# Redesigning a minibinder against a putative esterase/lipase

The target is a putative esterase/lipase from the Terrabacteria group, possibly a single domain of it.

Target sequence: MNAHSILPGAEPFFFEGNEVGVLVSHGFTGTTQSVRFLGEVLAQKGGFTVIGPRLKGHGTTPQDMAESTAADWIASVEDAMQTLQKRCKKLFITGL

Starting binder: GSPRAPELIVDDTGEVVERKLAQMSDPEERARFLKALFEAIVELIQNAGTRRSRTIELPDGDRLRLELVESDDPDIYFIIIV

All structures and outcomes here are computed, with effects on binding inferred from modelled complexes rather than measured.

## P6I + D75H

P6I + D75H is predicted to be neutral. In the binder's first helix, isoleucine keeps the proline's contact with target I74 and adds V77 and E78, but binder I9 lets go of V77, so the contacts may simply be redistributed. Loop position 75 still hydrogen-bonds to target L91, backbone to backbone. The starting design remains the incumbent.

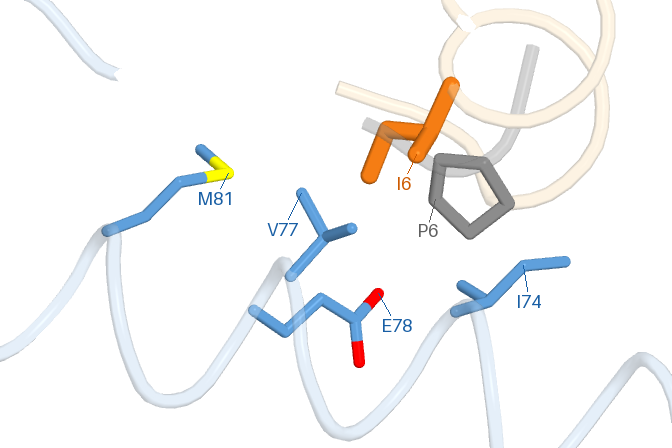
P6I beside target I74, V77, E78 and M81, with the old side chain gray, the new one orange and target residues blue. The close-ups each come from a single predicted structure, whose polar contacts are dashed; the text goes by what most predictions agree on, which may be fewer bonds.

## F38M + D75W

F38M + D75W underperforms in silico and is dropped. Methionine, in the second helix, meets the same target residues as phenylalanine: F37, L38 and V41. Tryptophan adds packing against target Q85, K90 and L91, while binder V42 loses target L42. The contacts do not clearly explain the setback.

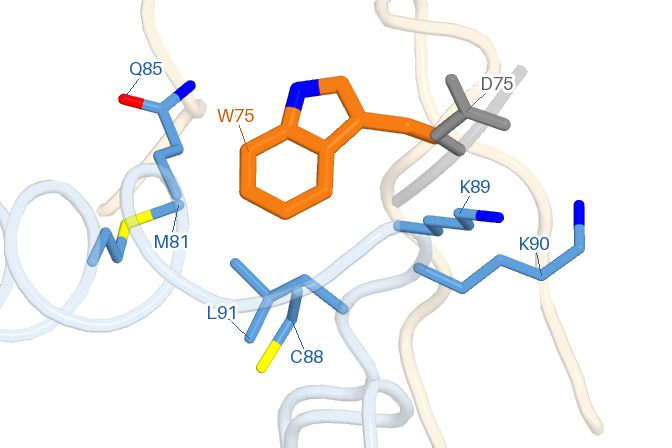
D75W with target Q85, K89, K90 and L91.

## L8G + L37R

With L8G + L37R, predicted binding is essentially unchanged. Glycine gives up the first helix's leucine contact with target I93 and T94. In the second helix, where L37 only grazed target L96, arginine lies against it and hydrogen-bonds to the backbone of G95 and L96. These effects may cancel, and the incumbent stays.

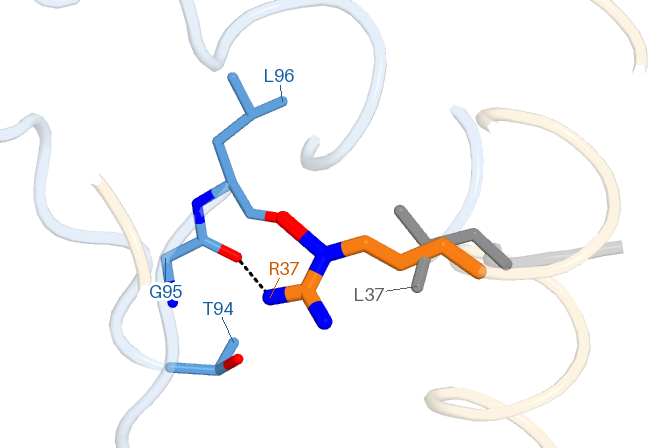
L37R with target T94, G95 and L96.

## I45A + D75Q

I45A + D75Q is a poorer predicted binder and is discarded. Binder I45, in the second helix, sits against a hydrophobic cluster of target V22, F48 and F92; alanine touches the phenylalanines but falls short of V22. Glutamine preserves the backbone bond to target L91, so an underfilled cluster is the likelier cause.

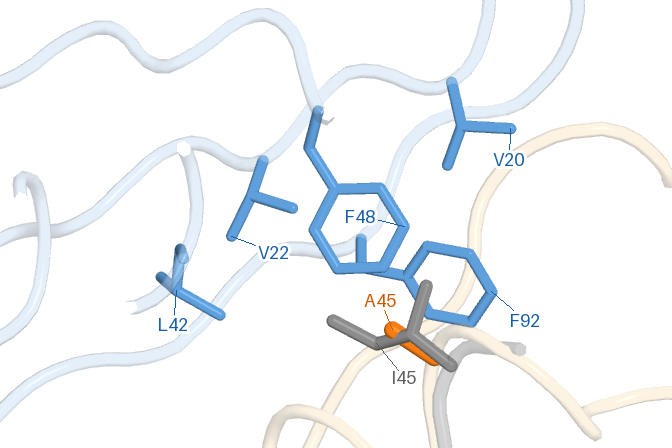
I45A with target V22, L42, F48 and F92.

## L68V + D75Q

L68V + D75Q ties with the incumbent in silico and is not kept. The shorter valine, in the binder's second strand, retains only marginal contact with target F92, while Q75 adds a hydrogen bond to the backbone of target K89. Glutamine appears tolerable here, which strengthens the suspicion against I45A.

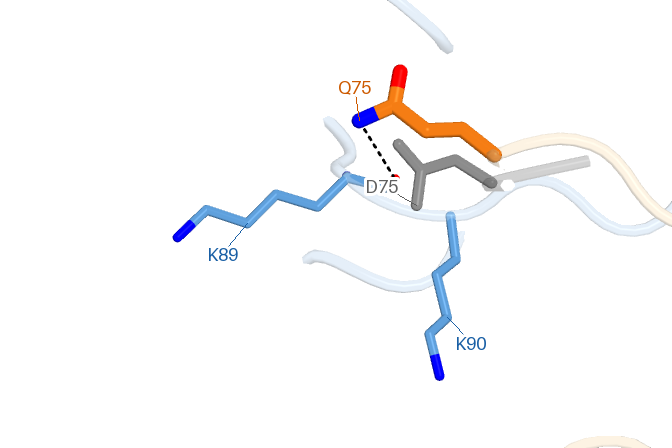
D75Q beside target K89 and K90.

## E7L + I41H

E7L + I41H outperforms the incumbent in silico and replaces it. Binder E7, in the first helix, had no consistent partner; leucine nestles among target F28, L55, W73, I74 and V77, a hydrophobic patch ill suited to a carboxylate. In the second helix, H41 keeps target L38 and trades L96 for T94.

The first helix also settles differently: binder V10 gains target S25 and G95, and D11 gains F28, while P6, I9 and T13 lose their earlier packing. Burying L7 is the most plausible source of the gain, though it is not tested alone.

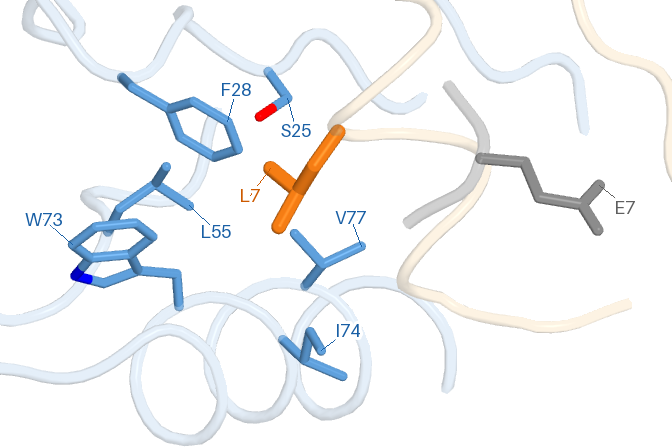
E7L among target F28, L55, W73, I74 and V77, with the old binder superposed on the new pose.

## P3A + G14A

P3A + G14A is expected neither to help nor to hurt. In the N-terminal loop, alanine keeps target I74 and E78 and adds V77. In the first helix, A14 firms up a glancing contact with target L96. Binder D75 loses a salt bridge to target K90, possibly offsetting these small additions, and the incumbent stands.

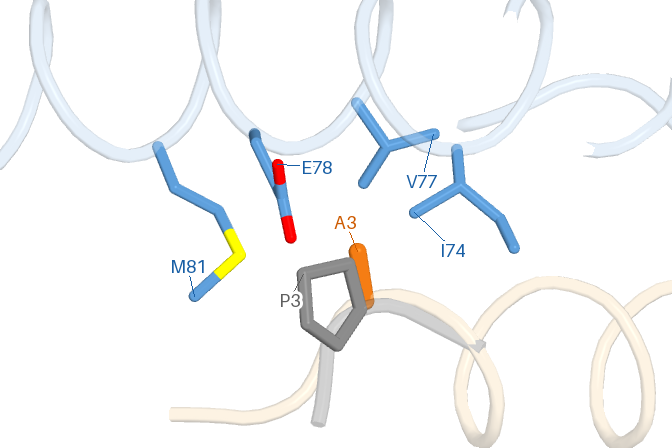
P3A near target I74, V77, E78 and M81.

## P3K + R4V

P3K + R4V is predicted to be neutral and is left behind. Both positions lose their hold on target I74: lysine only brushes E78 and M81, and valine finds no lasting partner. These N-terminal contacts with I74 seem dispensable.

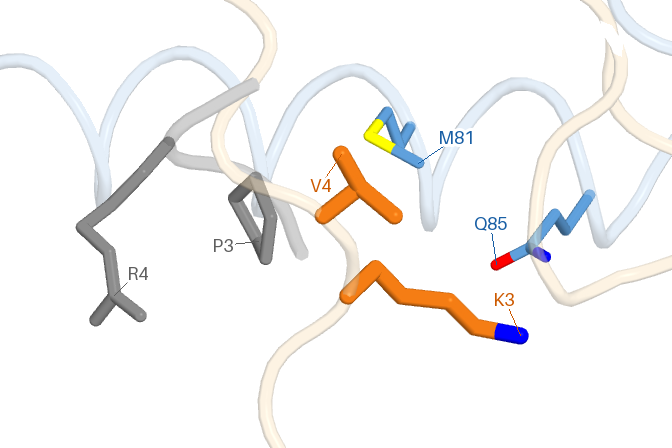
P3K + R4V near target M81 and Q85, with the old binder overlaid on the new pose.

## A48V + I76L

A48V + I76L brings no predicted change, so the incumbent holds. Loop residue 48 rests against target F92 as either alanine or valine. In the binder's third strand, L76 extends from target I93 to M81 and L91, while binder I79 loses T94. Both sites appear to accept conservative hydrophobic substitutions.

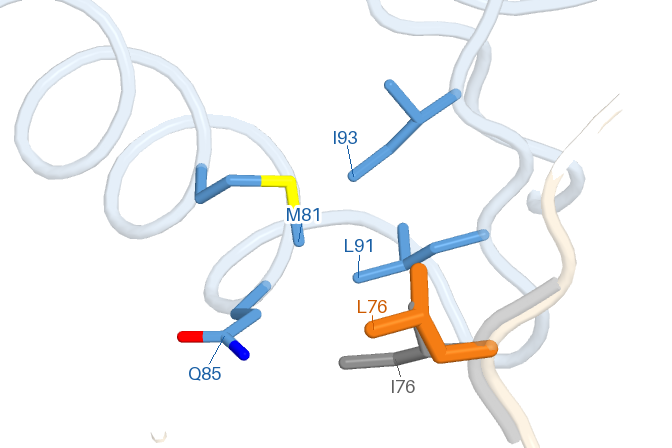
I76L with target M81, L91 and I93.

## E39M + P74A

E39M + P74A comes out level in silico and is not adopted. In the second helix, methionine replaces a salt bridge to target K45 with packing against it, and binder K35 no longer sits close to that like charge. Binder H41 gains a hydrogen bond to target T94, while loop residue 74 loses a faint contact with K90. The salt bridge looks replaceable, at least with these compensations.

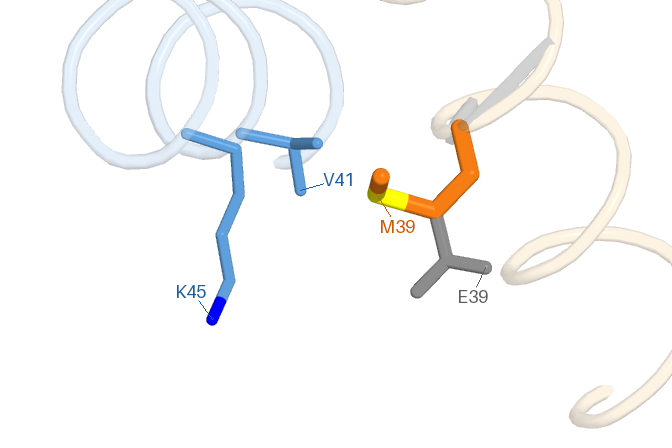
E39M beside target V41 and K45.

## P3M + F38A

P3M + F38A is a predicted gain and becomes the incumbent. Methionine shifts the N-terminal contact from target I74 to V77 and M81, keeping E78. Alanine retains target L38 and V41 but gives up F37 and L96, which binder L34 and L37 take up, respectively; binder L8 also reaches target F28. Removing the ring may let neighbouring side chains seat better, or methionine's flexible hydrophobic reach may be responsible. This design cannot separate the two.

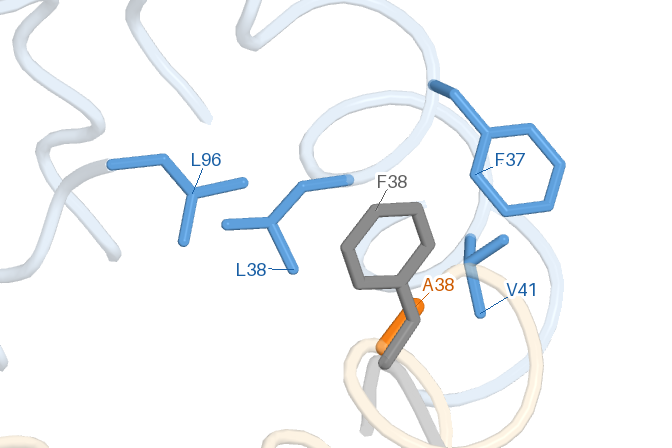
F38A with target F37, L38, V41 and L96.

## A38G + Q46N

A38G + Q46N is predicted to be deleterious and is dropped. Both shorten side chains in the second helix: glycine only skims target L38, V41 and L42, and asparagine hardly reaches F48. Binder I45 loses target V22, and third-strand packing thins. Lost nonpolar contact and glycine's poor helix propensity could both contribute.

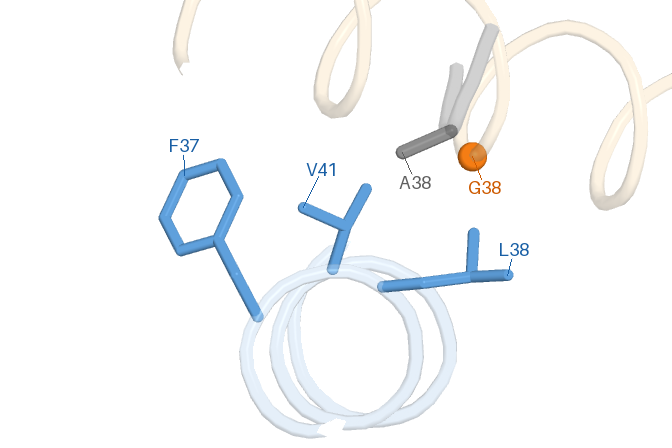
A38G facing target F37, L38 and V41.

## S2K + L37T

S2K + L37T is expected to hurt, and the incumbent is retained. The N-terminal lysine makes only a tenuous new contact with target E78, whereas threonine abandons target L96. Since arginine reached L96 in a neutral design, position 37 may need length more than strict hydrophobicity. Threonine is short and, being β-branched, a poorer helix former.

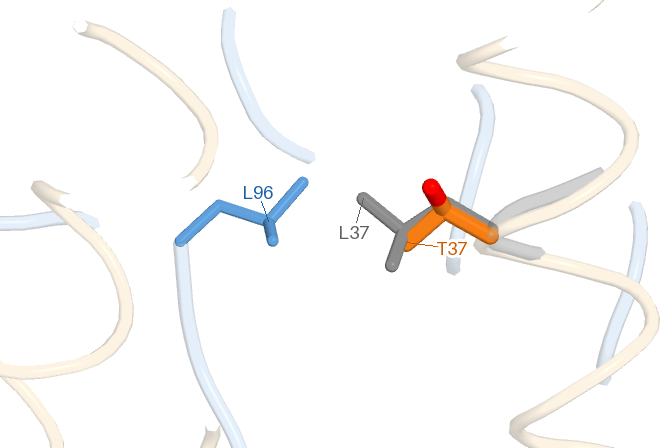
L37T beside target L96.

## I45M + F78N

I45M + F78N is a predicted loss and is set aside. Methionine keeps target V22, F48 and F92 and adds L42, but asparagine in the third strand largely surrenders the phenylalanine's packing against target I93. Binder M3, R4 and L8 also shed contacts. Uncovering hydrophobic I93 is a reasonable explanation, although methionine may also fit less well than isoleucine.

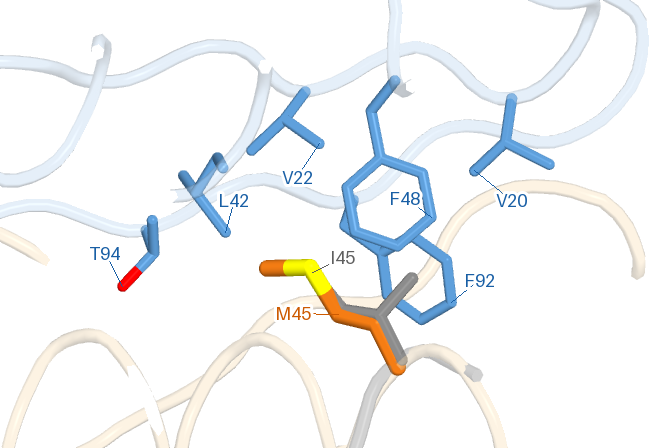
I45M among target V22, L42, F48 and F92.

## R4F + F78Y

R4F + F78Y performs like the incumbent in silico and is not carried forward. Binder position 4 still touches target I74, and Y78 still covers target I93. The contrast with asparagine suggests that position 78 benefits from a large hydrophobic face, which either ring supplies.

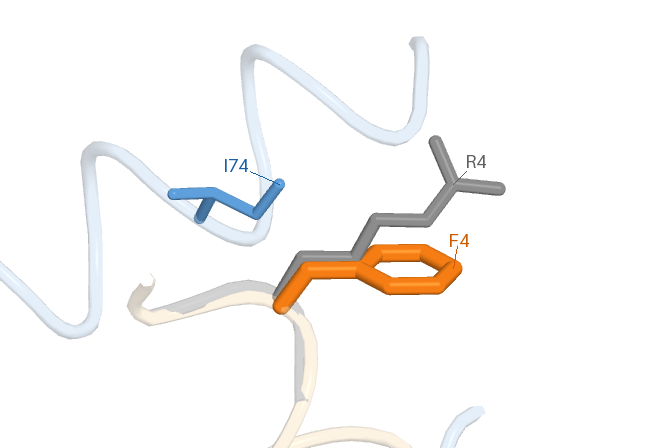
R4F against target I74.

## G14I + V42I

G14I + V42I underperforms in silico and is discarded. Both add bulk: I14 engages target G27 and L96, and I42, in the second helix, adds target G46 to V41, L42, K45 and F48. Yet binder L8, A38 and I76 lose target F28, L38 and L91, respectively. Alanine was tolerated at 14, so these larger side chains may be wedging the surfaces apart.

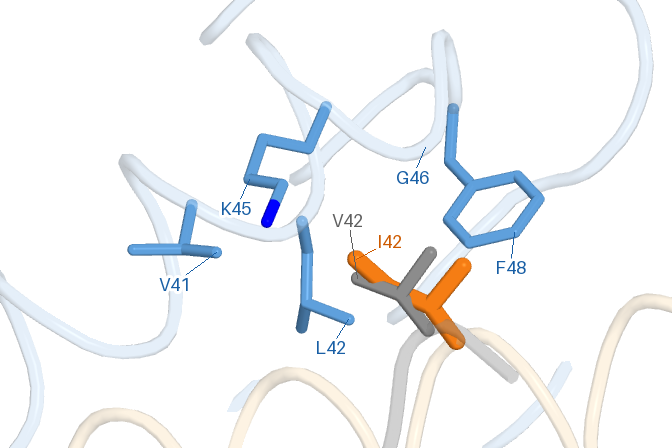
V42I with target V41, L42, K45, G46 and F48.

## V10I + T13N

V10I + T13N is a better predicted binder and takes over as incumbent. In the first helix, isoleucine keeps target S25 and G95 and extends to T94 and L96. Where threonine merely grazed G95, asparagine hydrogen-bonds to its backbone and lies against L96. Binder L34 and I76 loosen from target F37 and L91. The pair plausibly suits the end of this target strand, covering nonpolar surface while satisfying a backbone polar group.

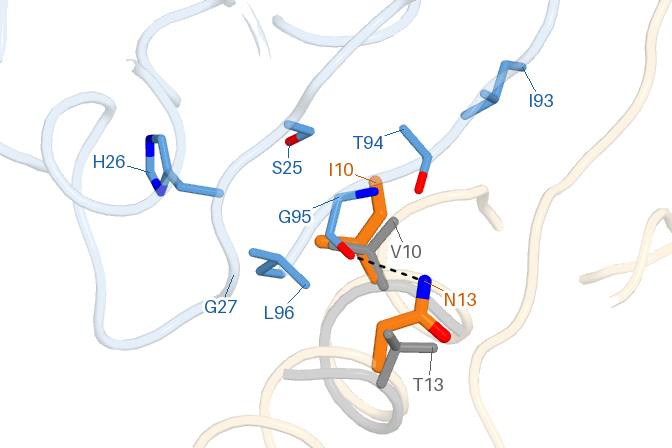
V10I + T13N with target S25, T94, G95 and L96.

## L7M + L34V

L7M + L34V is predicted to be neutral, leaving the incumbent in place. Methionine keeps target F28 and V77 and gains S25, but loses W73 and I74. In the second helix, valine meets target F37 more firmly than leucine did, while binder K35 releases it. Position 7 seems to tolerate a differently shaped hydrophobic side chain.

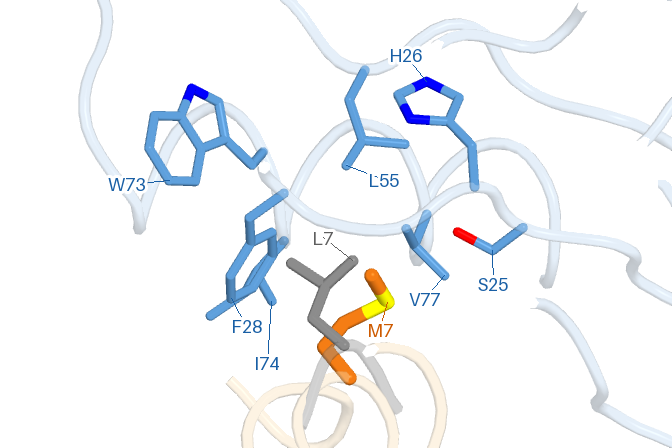
L7M among target S25, F28, W73, I74 and V77.

## L34E + Y77H

L34E + Y77H makes no appreciable difference in silico and is not kept. Binder position 34 remains at the fringe of target F37. In the third strand, histidine preserves both the packing against target F92 and the backbone hydrogen bonds to L91 and I93. This pairing runs through the main chain, which probably explains why a smaller ring suffices.

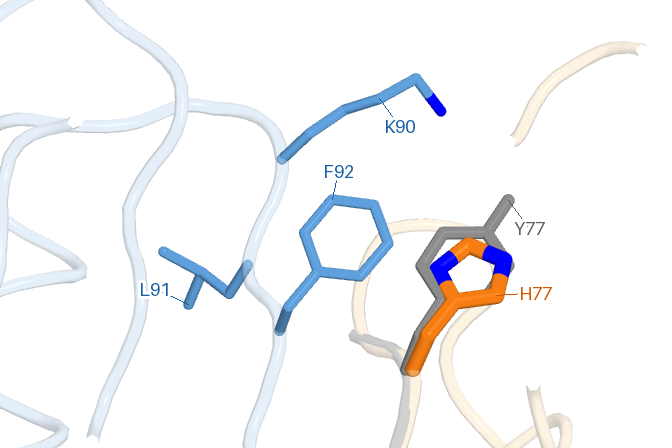
Y77H with target K90, L91 and F92.

## The final design

The best design combines E7L + I41H, P3M + F38A and V10I + T13N. It is a far better predicted binder than the starting design, with a confidently modelled interface.

Final binder: GSMRAPLLIIDDNGEVVERKLAQMSDPEERARFLKALAEAHVELIQNAGTRRSRTIELPDGDRLRLELVESDDPDIYFIIIV

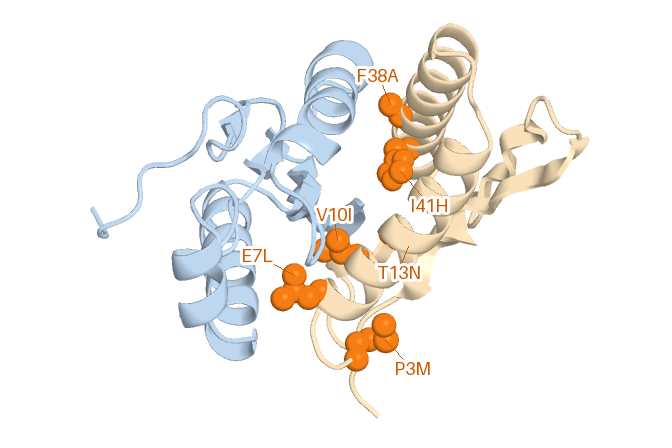
The final complex, with the target pale blue, the binder pale orange and side chains that differ from the start as orange spheres.

## What this target wants

The predictions favor a binder strand that pairs with the target's edge strand, flanked by helices covering its hydrophobic surfaces. Because substitutions come in pairs, individual preferences remain inferences.

Binder positions 75, 77 and 79 supply backbone hydrogen bonds to target L91 and I93. Around these, the models favor a ring at 77, a large aromatic at 78, and aliphatic side chains at 76 and 79, covering target F92 and I93.

In the first helix, position 7 suits leucine or methionine against target F28 and V77. Isoleucine at 10 and asparagine at 13 complement target T94 to L96 with packing and a hydrogen bond.

In the second helix, the favored pattern is a long side chain at 37 reaching target L96, alanine at 38 against L38 and V41, and histidine at 41 hydrogen-bonding to T94. Valine at 42, isoleucine at 45 and glutamine at 46 cover the patch formed by target V22, L42, F48 and F92. Binder positions 4, 34 and 39 look permissive, and methionine at 3 accompanies a gain without being a principal contact in the final model.

The predictions argue against shrinking binder positions 37, 45 or 78, combining glycine at 38 with a shorter residue at 46, pairing methionine at 38 with tryptophan at 75, or enlarging 14 and 42 together. Extra local contact appears worthwhile only when the rest of the interface stays seated.